The target is a DUF6985 domain-containing protein from Enterocloster clostridioformis. The binder is a 71-residue minibinder that lays two of its helices, the first and the third, across the target's surface. Every structure and every binding outcome below is computed, not measured.

Target sequence: MNSNEIEDMSITIKMFGRQYTISLIFRLRENAGSACITPEMVAAAKKFSENINVKIAEATTAIRHFYETEVKDRAEDGFCEYSKLCTSADLCKVVKPSRIYIDDVNDGNTSEVFLGFIFECSWNKDGFAIRYDSDGNIVGVGTAAIME
Starting design: SKLTPREEIRAVARLVFGLLAALIYPEPPEAYRELYAELAEVVEKSKSKKGYEKVLEELEKMFEEYLKKNQ

In silico complex, binder last:
Amino acid sequence: MNSNEIEDMSITIKMFGRQYTISLIFRLRENAGSACITPEMVAAAKKFSENINVKIAEATTAIRHFYETEVKDRAEDGFCEYSKLCTSADLCKVVKPSRIYIDDVNDGNTSEVFLGFIFECSWNKDGFAIRYDSDGNIVGVGTAAIME
Amino acid sequence: SKLTPREEIRAVARLVFGLLAALIYPEPPEAYRELYAELAEVVEKSKSKKGYEKVLEELEKMFEEYLKKNQ
Repeated sequence: MNSNEIEDMSITIKMFGRQYTISLIFRLRENAGSACITPEMVAAAKKFSENINVKIAEATTAIRHFYETEVKDRAEDGFCEYSKLCTSADLCKVVKPSRIYIDDVNDGNTSEVFLGFIFECSWNKDGFAIRYDSDGNIVGVGTAAIME
Repeated sequence: SKLTPREEIRAVARLVFGLLAALIYPEPPEAYRELYAELAEVVEKSKSKKGYEKVLEELEKMFEEYLKKNQ
């Protein structure tokens, strides 16, 4: 088995006017040396969690913006029922949170801790993701491929 | 120590996620004291303890902050 993920906890959060149980996952990359949880990963995760309600609000805004700019105009006729998302709570019709990754990128020249807030969504079977740097700033929005 | 590297990583992950869950969805502090003590002891006994010293310091700070907020 080649597993780079350690899932030990599920937590309950409130988002889109609903409660969701999601997983917290460290992704440990073995190809760049010893795979371990680092103080930097812990610090980034702590910072994110201390501001979790702010992060949820920011994520909601980013998802709504992405949907309105990248999704609804490409939707075929049957998807237009979601084109009028009047409130952030309406997002529950098209997207739900799934997991949070704490991850590290090591390319030999830089080592960068980042986080991913991962969602299941109606417009892409591979999901939707928001990537954050170690300080919790959004640095990418798109499919789960941005977590690569 | 008596732990494999994967068991040590899992113990640290459980400590981190346990404290993060408390920041997100707090329970009475008593629910976390025993968990923290058990997992911290596992890590303390590991052969990787020295490598985890800074991680353990961060976890201790997280736990102390949680206790202060939920006294």

In the starting model, the first helix supplies most of the contact. The binder's Phe17 reaches the target's Met9, Leu24, Ile25, Phe26 and Ile102. Ile9 and Val12 rest near the target's Ile37, Ala13 and Val16 meet Phe26, and Leu20 lies along Ala45, Lys46 and Ser49. Arg10 forms a salt bridge with the target's Asp8. From the third helix, Tyr52, Lys54 and Val55 cover the stretch from Ile37 to Pro39, while Met62 and Glu65 meet Lys46, Glu65 through a salt bridge.

The first round makes one mutation to this parent, L19M, on the first helix. Does swapping one greasy side chain for another matter here? It is a poorer predicted binder, so Leu19 stays. Leu19 has no lasting contact with the target, and Met19 has no reliable modelled placement, so the contacts don't explain the loss.

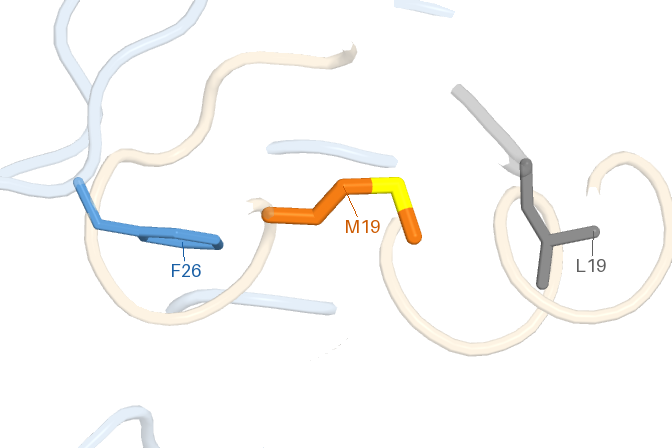
L19M laid onto the parent's pose, with the old side chain gray, the new one orange and the target's Phe26 blue. In every panel, a dashed line is a polar contact in that particular model; a bond that most other predictions lack is treated as absent in the text.

What happens when V16P puts a proline in the first helix? The mutation is expected to hurt, and the parent is unchanged. Val16 touches the target's Phe26 and Val42, whereas the variant settles into no dependable pose. Proline fits poorly inside helices, which probably accounts for the loss.

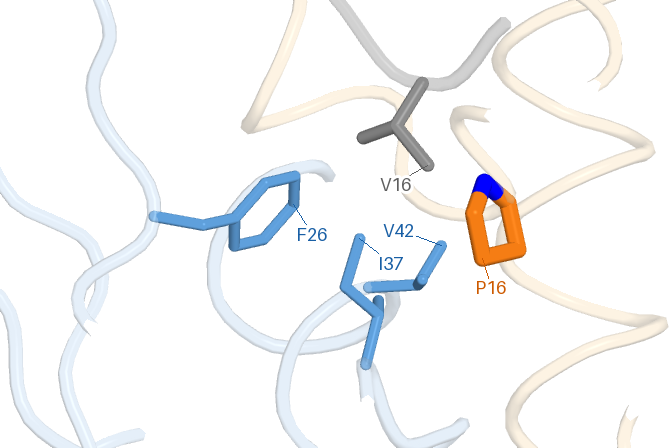
V16P laid onto the parent's pose, near the target's Phe26, Ile37 and Val42.

Next come four mutations at once, I9A + V16I + I24Y + E65D: how does the set fare? The predicted effect is negative, and the parent stands. Ile9 had met the target's Ile6, Leu28 and Ile37, Val16 its Phe26 and Val42, Ile24 its Ser49 and Ile52, and Glu65 its Lys46. None of the replacements is placed with confidence. Ala9 offers less greasy surface, a possible factor, but the round cannot separate the four.

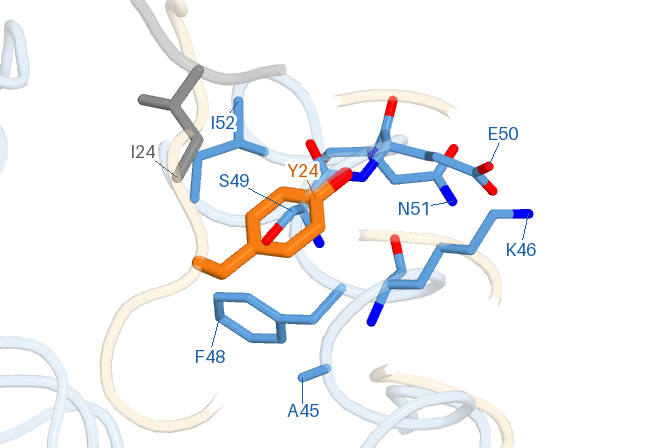
I24Y laid onto the parent's pose, near the target's Ala45, Lys46, Phe48, Ser49, Glu50, Asn51 and Ile52.

Would a small polar side chain serve better than a small greasy one at position 13? A13S brings a large predicted gain and becomes the new parent. Ala13 sat against the target's Phe26; Ser13 sits against Asp8 instead, and a polar side chain plausibly suits that charged neighbor better. Elsewhere, Leu20 and Leu59 now reach Val42 and Leu23 reaches Lys46, while Ile9 and Val12 let go of Ile37 and Arg14 lets go of Asp8.

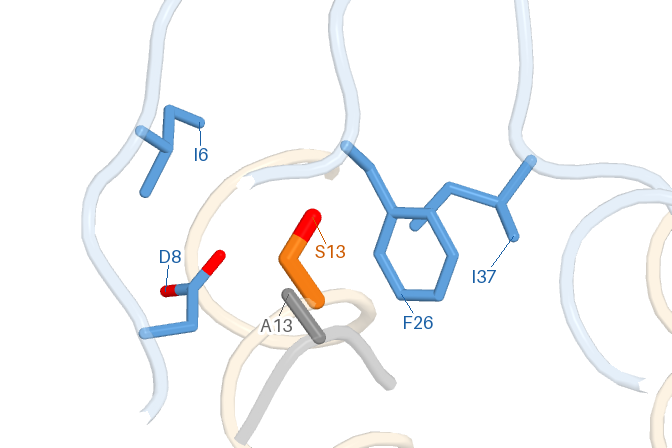
A13S, near the target's Ile6, Asp8, Phe26 and Ile37.

Can the first helix of this new parent carry more aromatic bulk, with R6Q + S13F + F17Y + A21Y? The set is a far poorer predicted binder, and the parent is kept. Ser13 had lain by the target's Asp8, and Phe17 had spanned Asp8, Met9, Leu24, Ile25, Phe26 and Ile102; Arg6 and Ala21 made only light contact. No replacement holds a trustworthy position. Phe13 would put a large greasy ring by a charge, which may contribute, though the blame can't be assigned.

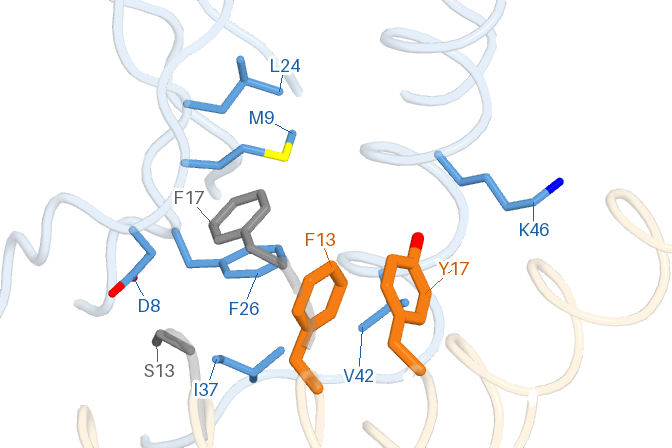
F17Y and S13F laid onto the parent's pose, near the target's Asp8, Met9, Leu24, Phe26, Ile37, Val42 and Lys46.

On the third helix, does M62W gain from a broad ring? It brings a large predicted loss, so Met62 remains. Met62 touches the target's Val42, Ala43 and Lys46, but Trp62 keeps only Lys46. Ile24 picks up Ile11, and the side chain of Tyr25 hydrogen-bonds to the backbone of Thr12, yet Phe17 loses Asp8 and Leu20 loses Val42. The rigid bulk of tryptophan is a likely reason.

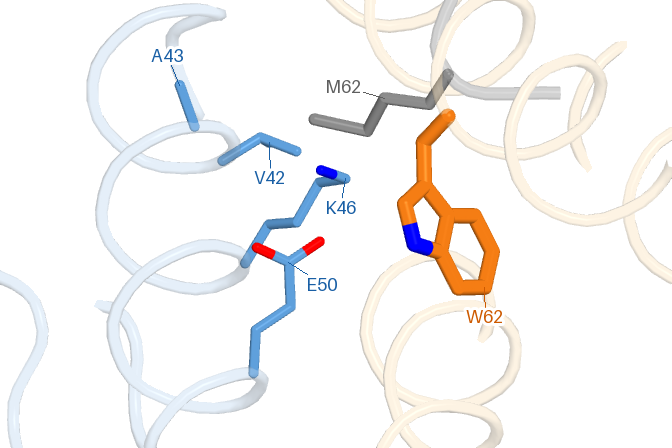
M62W, near the target's Val42, Ala43, Lys46 and Glu50.

If a ring is one option at that position, is the more compact M62L another? It too is expected to hurt badly, and the parent holds. Met62's contacts with Val42, Ala43 and Lys46 give way to a side chain with no confident placement. Taken with the tryptophan result, this suggests that methionine's long, flexible shape matters here.

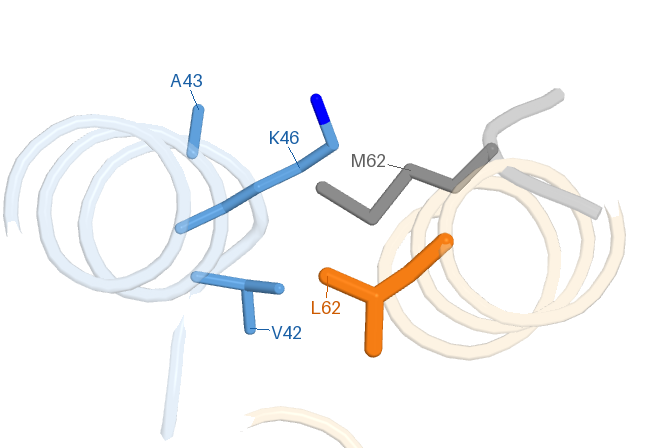
M62L, near the target's Val42, Ala43 and Lys46.

How much does the aromatic ring at position 52 of the third helix count, if Y52M removes it? The predicted effect is strongly negative, and Tyr52 stays. In the parent it rests against the target's Cys36; Met52 finds no settled pose. Losing the flat ring is a plausible cause.

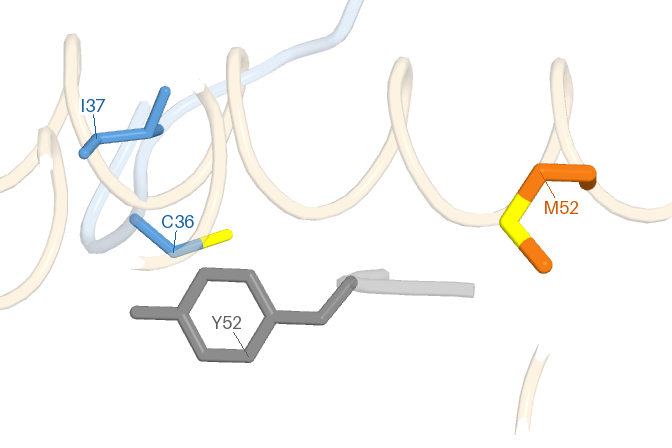
Y52M laid onto the parent's pose, near the target's Cys36 and Ile37.

What does K2P do in the loop that leads into the first helix? It is predicted to bind about as well as the parent, which is left as it was. Neither Lys2 nor Pro2 has a lasting contact with the target, which fits the lack of change.

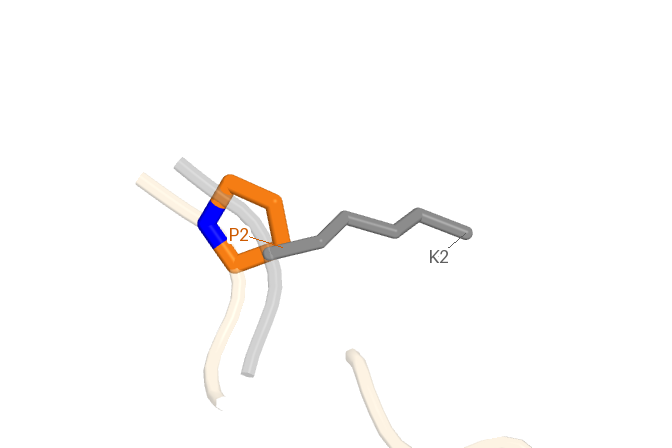
K2P, with no target residue close enough to be drawn.

Do L23M + I24L + K54E + V55I, spread over both helices, improve the fit? Together they make a much poorer predicted binder, and none is adopted. Leu23 had met the target's Lys46, Ile24 its Ser49, Lys54 its Pro39, and Val55 its Thr38 and Pro39. All four new side chains lack a firm placement. The contacts don't show which one does the damage.

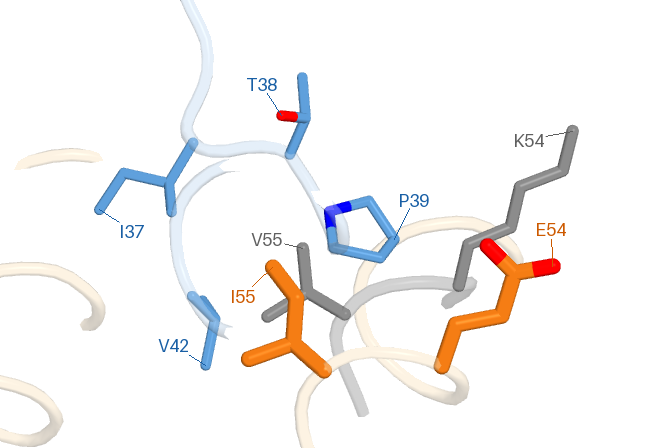
V55I and K54E, near the target's Ile37, Thr38, Pro39 and Val42.

Another group follows, R6Q + I9N + L20V + L59F: is it a step forward? A large predicted loss results, and the parent survives. Ile9 had covered the target's Ile6 and Leu28, Leu20 its Val42 and Lys46, and Leu59 its Val42, with Arg6 lightly touching Ser3 and Ile6. The model places none of the newcomers reliably. Polar Asn9 would suit that greasy patch poorly, a possible contributor among four.

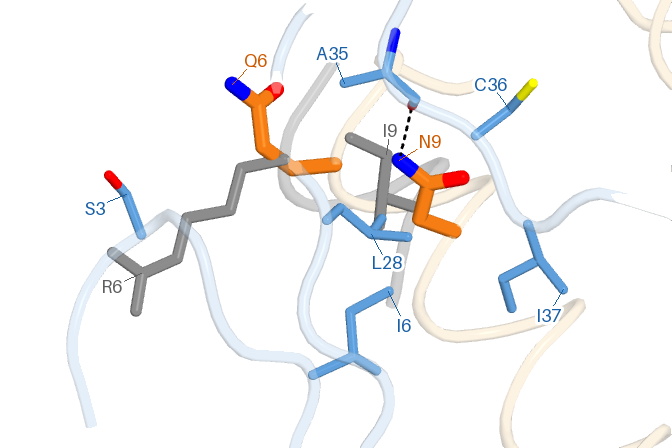
I9N and R6Q, near the target's Ser3, Ile6, Leu28, Ala35, Cys36 and Ile37.

Could V55W, tried alone, cover more of the target from the third helix? It is expected to hurt severely, so Val55 is retained. Valine sits against the target's Thr38 and Pro39, while the position of Trp55 is left unresolved. The space there is probably too tight for so large a side chain.

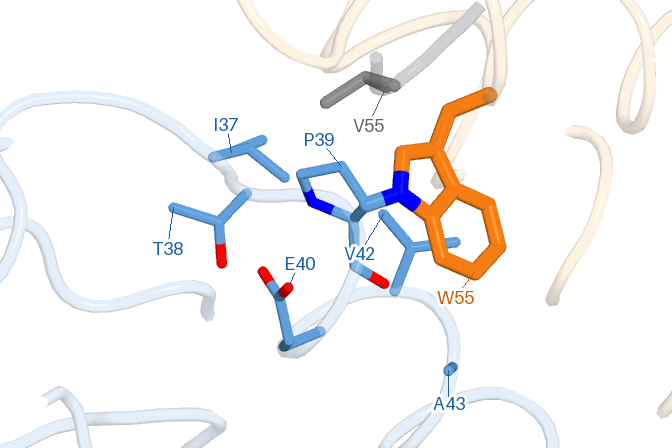
V55W, near the target's Ile37, Thr38, Pro39, Glu40, Val42 and Ala43.

Is Phe17 special, or will F17M, another large greasy residue, do? Met17 is a far poorer predicted binder, and the parent keeps its phenylalanine. Met17 still meets the target's Met9, Leu24, Ile25 and Phe26, but Asp8 and Ile102 are lost. Leu23 also leaves Lys46 and Met62 leaves Ala43. Arg14 gains a salt bridge with Asp8 and, like Leu15, a contact with Ile6, without rescuing the prediction. The aromatic ring seems to fill this site better.

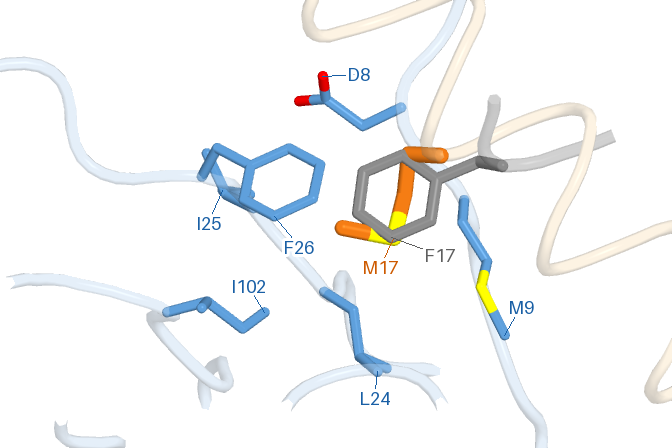
F17M, near the target's Asp8, Met9, Leu24, Ile25, Phe26 and Ile102.

What if the first helix turns more polar, through I9R + R10Q + F17L + L20K? The predicted effect is heavily negative, and the parent carries on. Ile9 had met the target's Ile6 and Leu28, Arg10 its Ile6, Leu20 its Val42 and Lys46, and Phe17 its wide patch from Asp8 to Ile102. No new side chain has a secure pose. Lys20 would bring a positive charge towards Lys46, one likely problem, but the mutations arrive together.

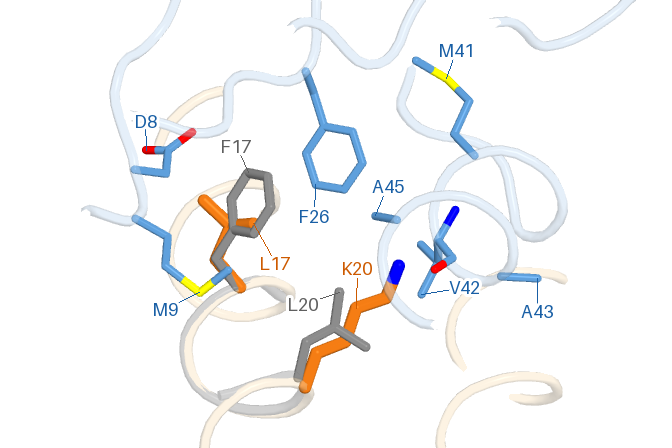
F17L and L20K laid onto the parent's pose, near the target's Asp8, Met9, Phe26, Met41, Val42, Ala43 and Ala45.

K2P now returns in company, as K2P + I9L + L20I + P26G: does the combination change anything? It gives a plain predicted gain, and all four mutations enter the new parent. Leu9 keeps the target's Ile6 and Leu28 and adds Ile37, while Ile20 keeps Lys46 but gives up Val42. Positions 2 and 26, both in loops, have no lasting target contact before or after. The extra greasy contact of Leu9 may help, but no round isolates it.

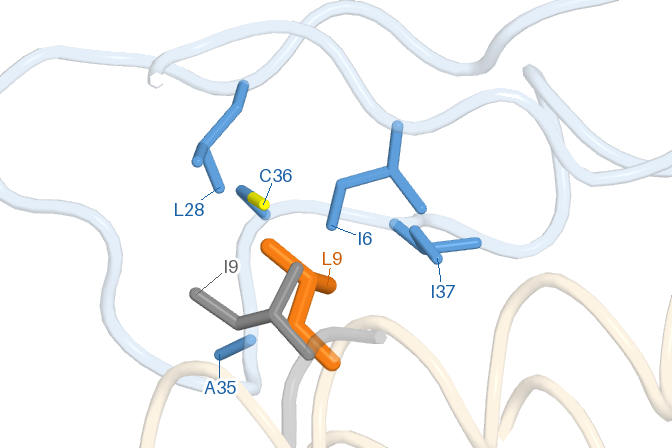
I9L, near the target's Ile6, Leu28, Ala35, Cys36 and Ile37.

Starting from that parent, how do F17L + I20V + Y52R + K54R perform? Badly: a large predicted loss, with nothing carried forward. Phe17 had its broad patch, Ile20 the target's Lys46, Tyr52 its Ile37 and Lys54 its Pro39, and none of the substitutes is confidently positioned. Arg52 would set a charge against greasy Ile37, a possible part of the trouble.

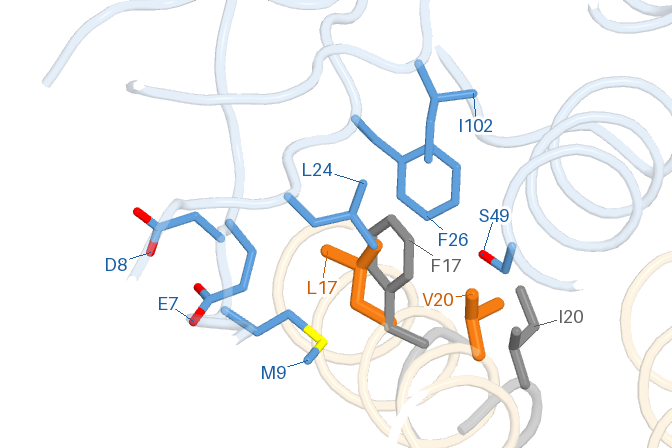
F17L and I20V, near the target's Glu7, Asp8, Met9, Leu24, Phe26, Ser49 and Ile102.

Can a longer, charged side chain in the loop before the third helix find new partners, as S48K? The prediction barely moves, and the parent keeps Ser48. Serine only grazes the target's Ser34, whereas Lys48 lies along Ser34 and Ala35 and its side chain hydrogen-bonds to Ala35's backbone. Arg10 and Arg14 also approach Glu7, but Ser13 loses its hydrogen bond to Asp8. These changes may offset one another.

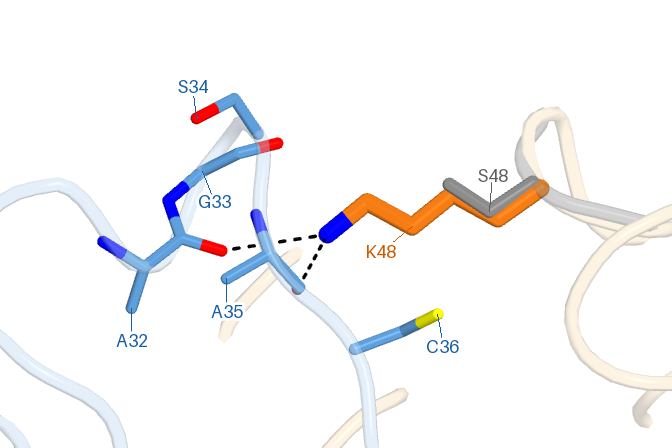
S48K, near the target's Ala32, Gly33, Ser34, Ala35 and Cys36.

The best design overall is therefore the parent of that last round, which carries K2P, I9L, A13S, L20I and P26G, and is a far better predicted binder than the starting design.

Final design: SPLTPREELRAVSRLVFGLIAALIYGEPPEAYRELYAELAEVVEKSKSKKGYEKVLEELEKMFEEYLKKNQ

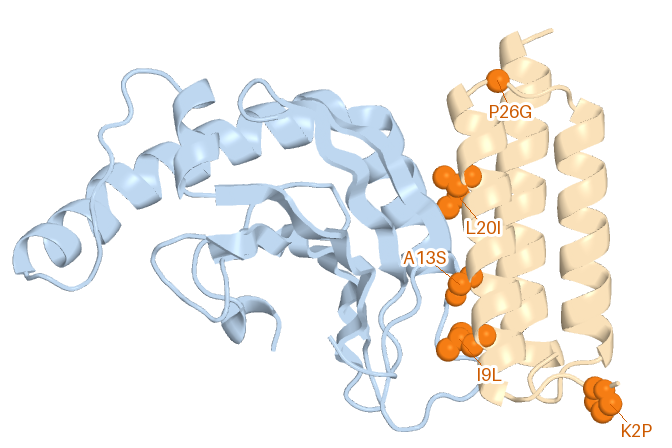
The whole final complex, target pale blue and binder pale orange, with the side chains that differ from the start as orange spheres.

What, then, does this target want from a binder? The predictions favor a greasy first helix centered on Phe17, which fills the patch formed by the target's Met9, Leu24, Ile25, Phe26 and Ile102; methionine alone falls far short there, and tyrosine and leucine appear only in losing groups. Position 13, beside Asp8, favors small, polar serine over alanine. Positions 9 and 20 favor leucine or isoleucine, while the polar, charged or smaller replacements there all came in losing sets, so their own effects stay uncertain. Val16 should not become proline.

On the third helix, the predictions favor Tyr52 near Ile37, compact Val55 against Thr38 and Pro39, and flexible Met62 across Val42, Ala43 and Lys46. Tryptophan is best avoided at 55 and 62, as is leucine at 62 and methionine at 52. Loop positions 2 and 48 look tolerant, since single mutations there change little. Leu19 is a caution: a residue without lasting target contact can still matter to the prediction.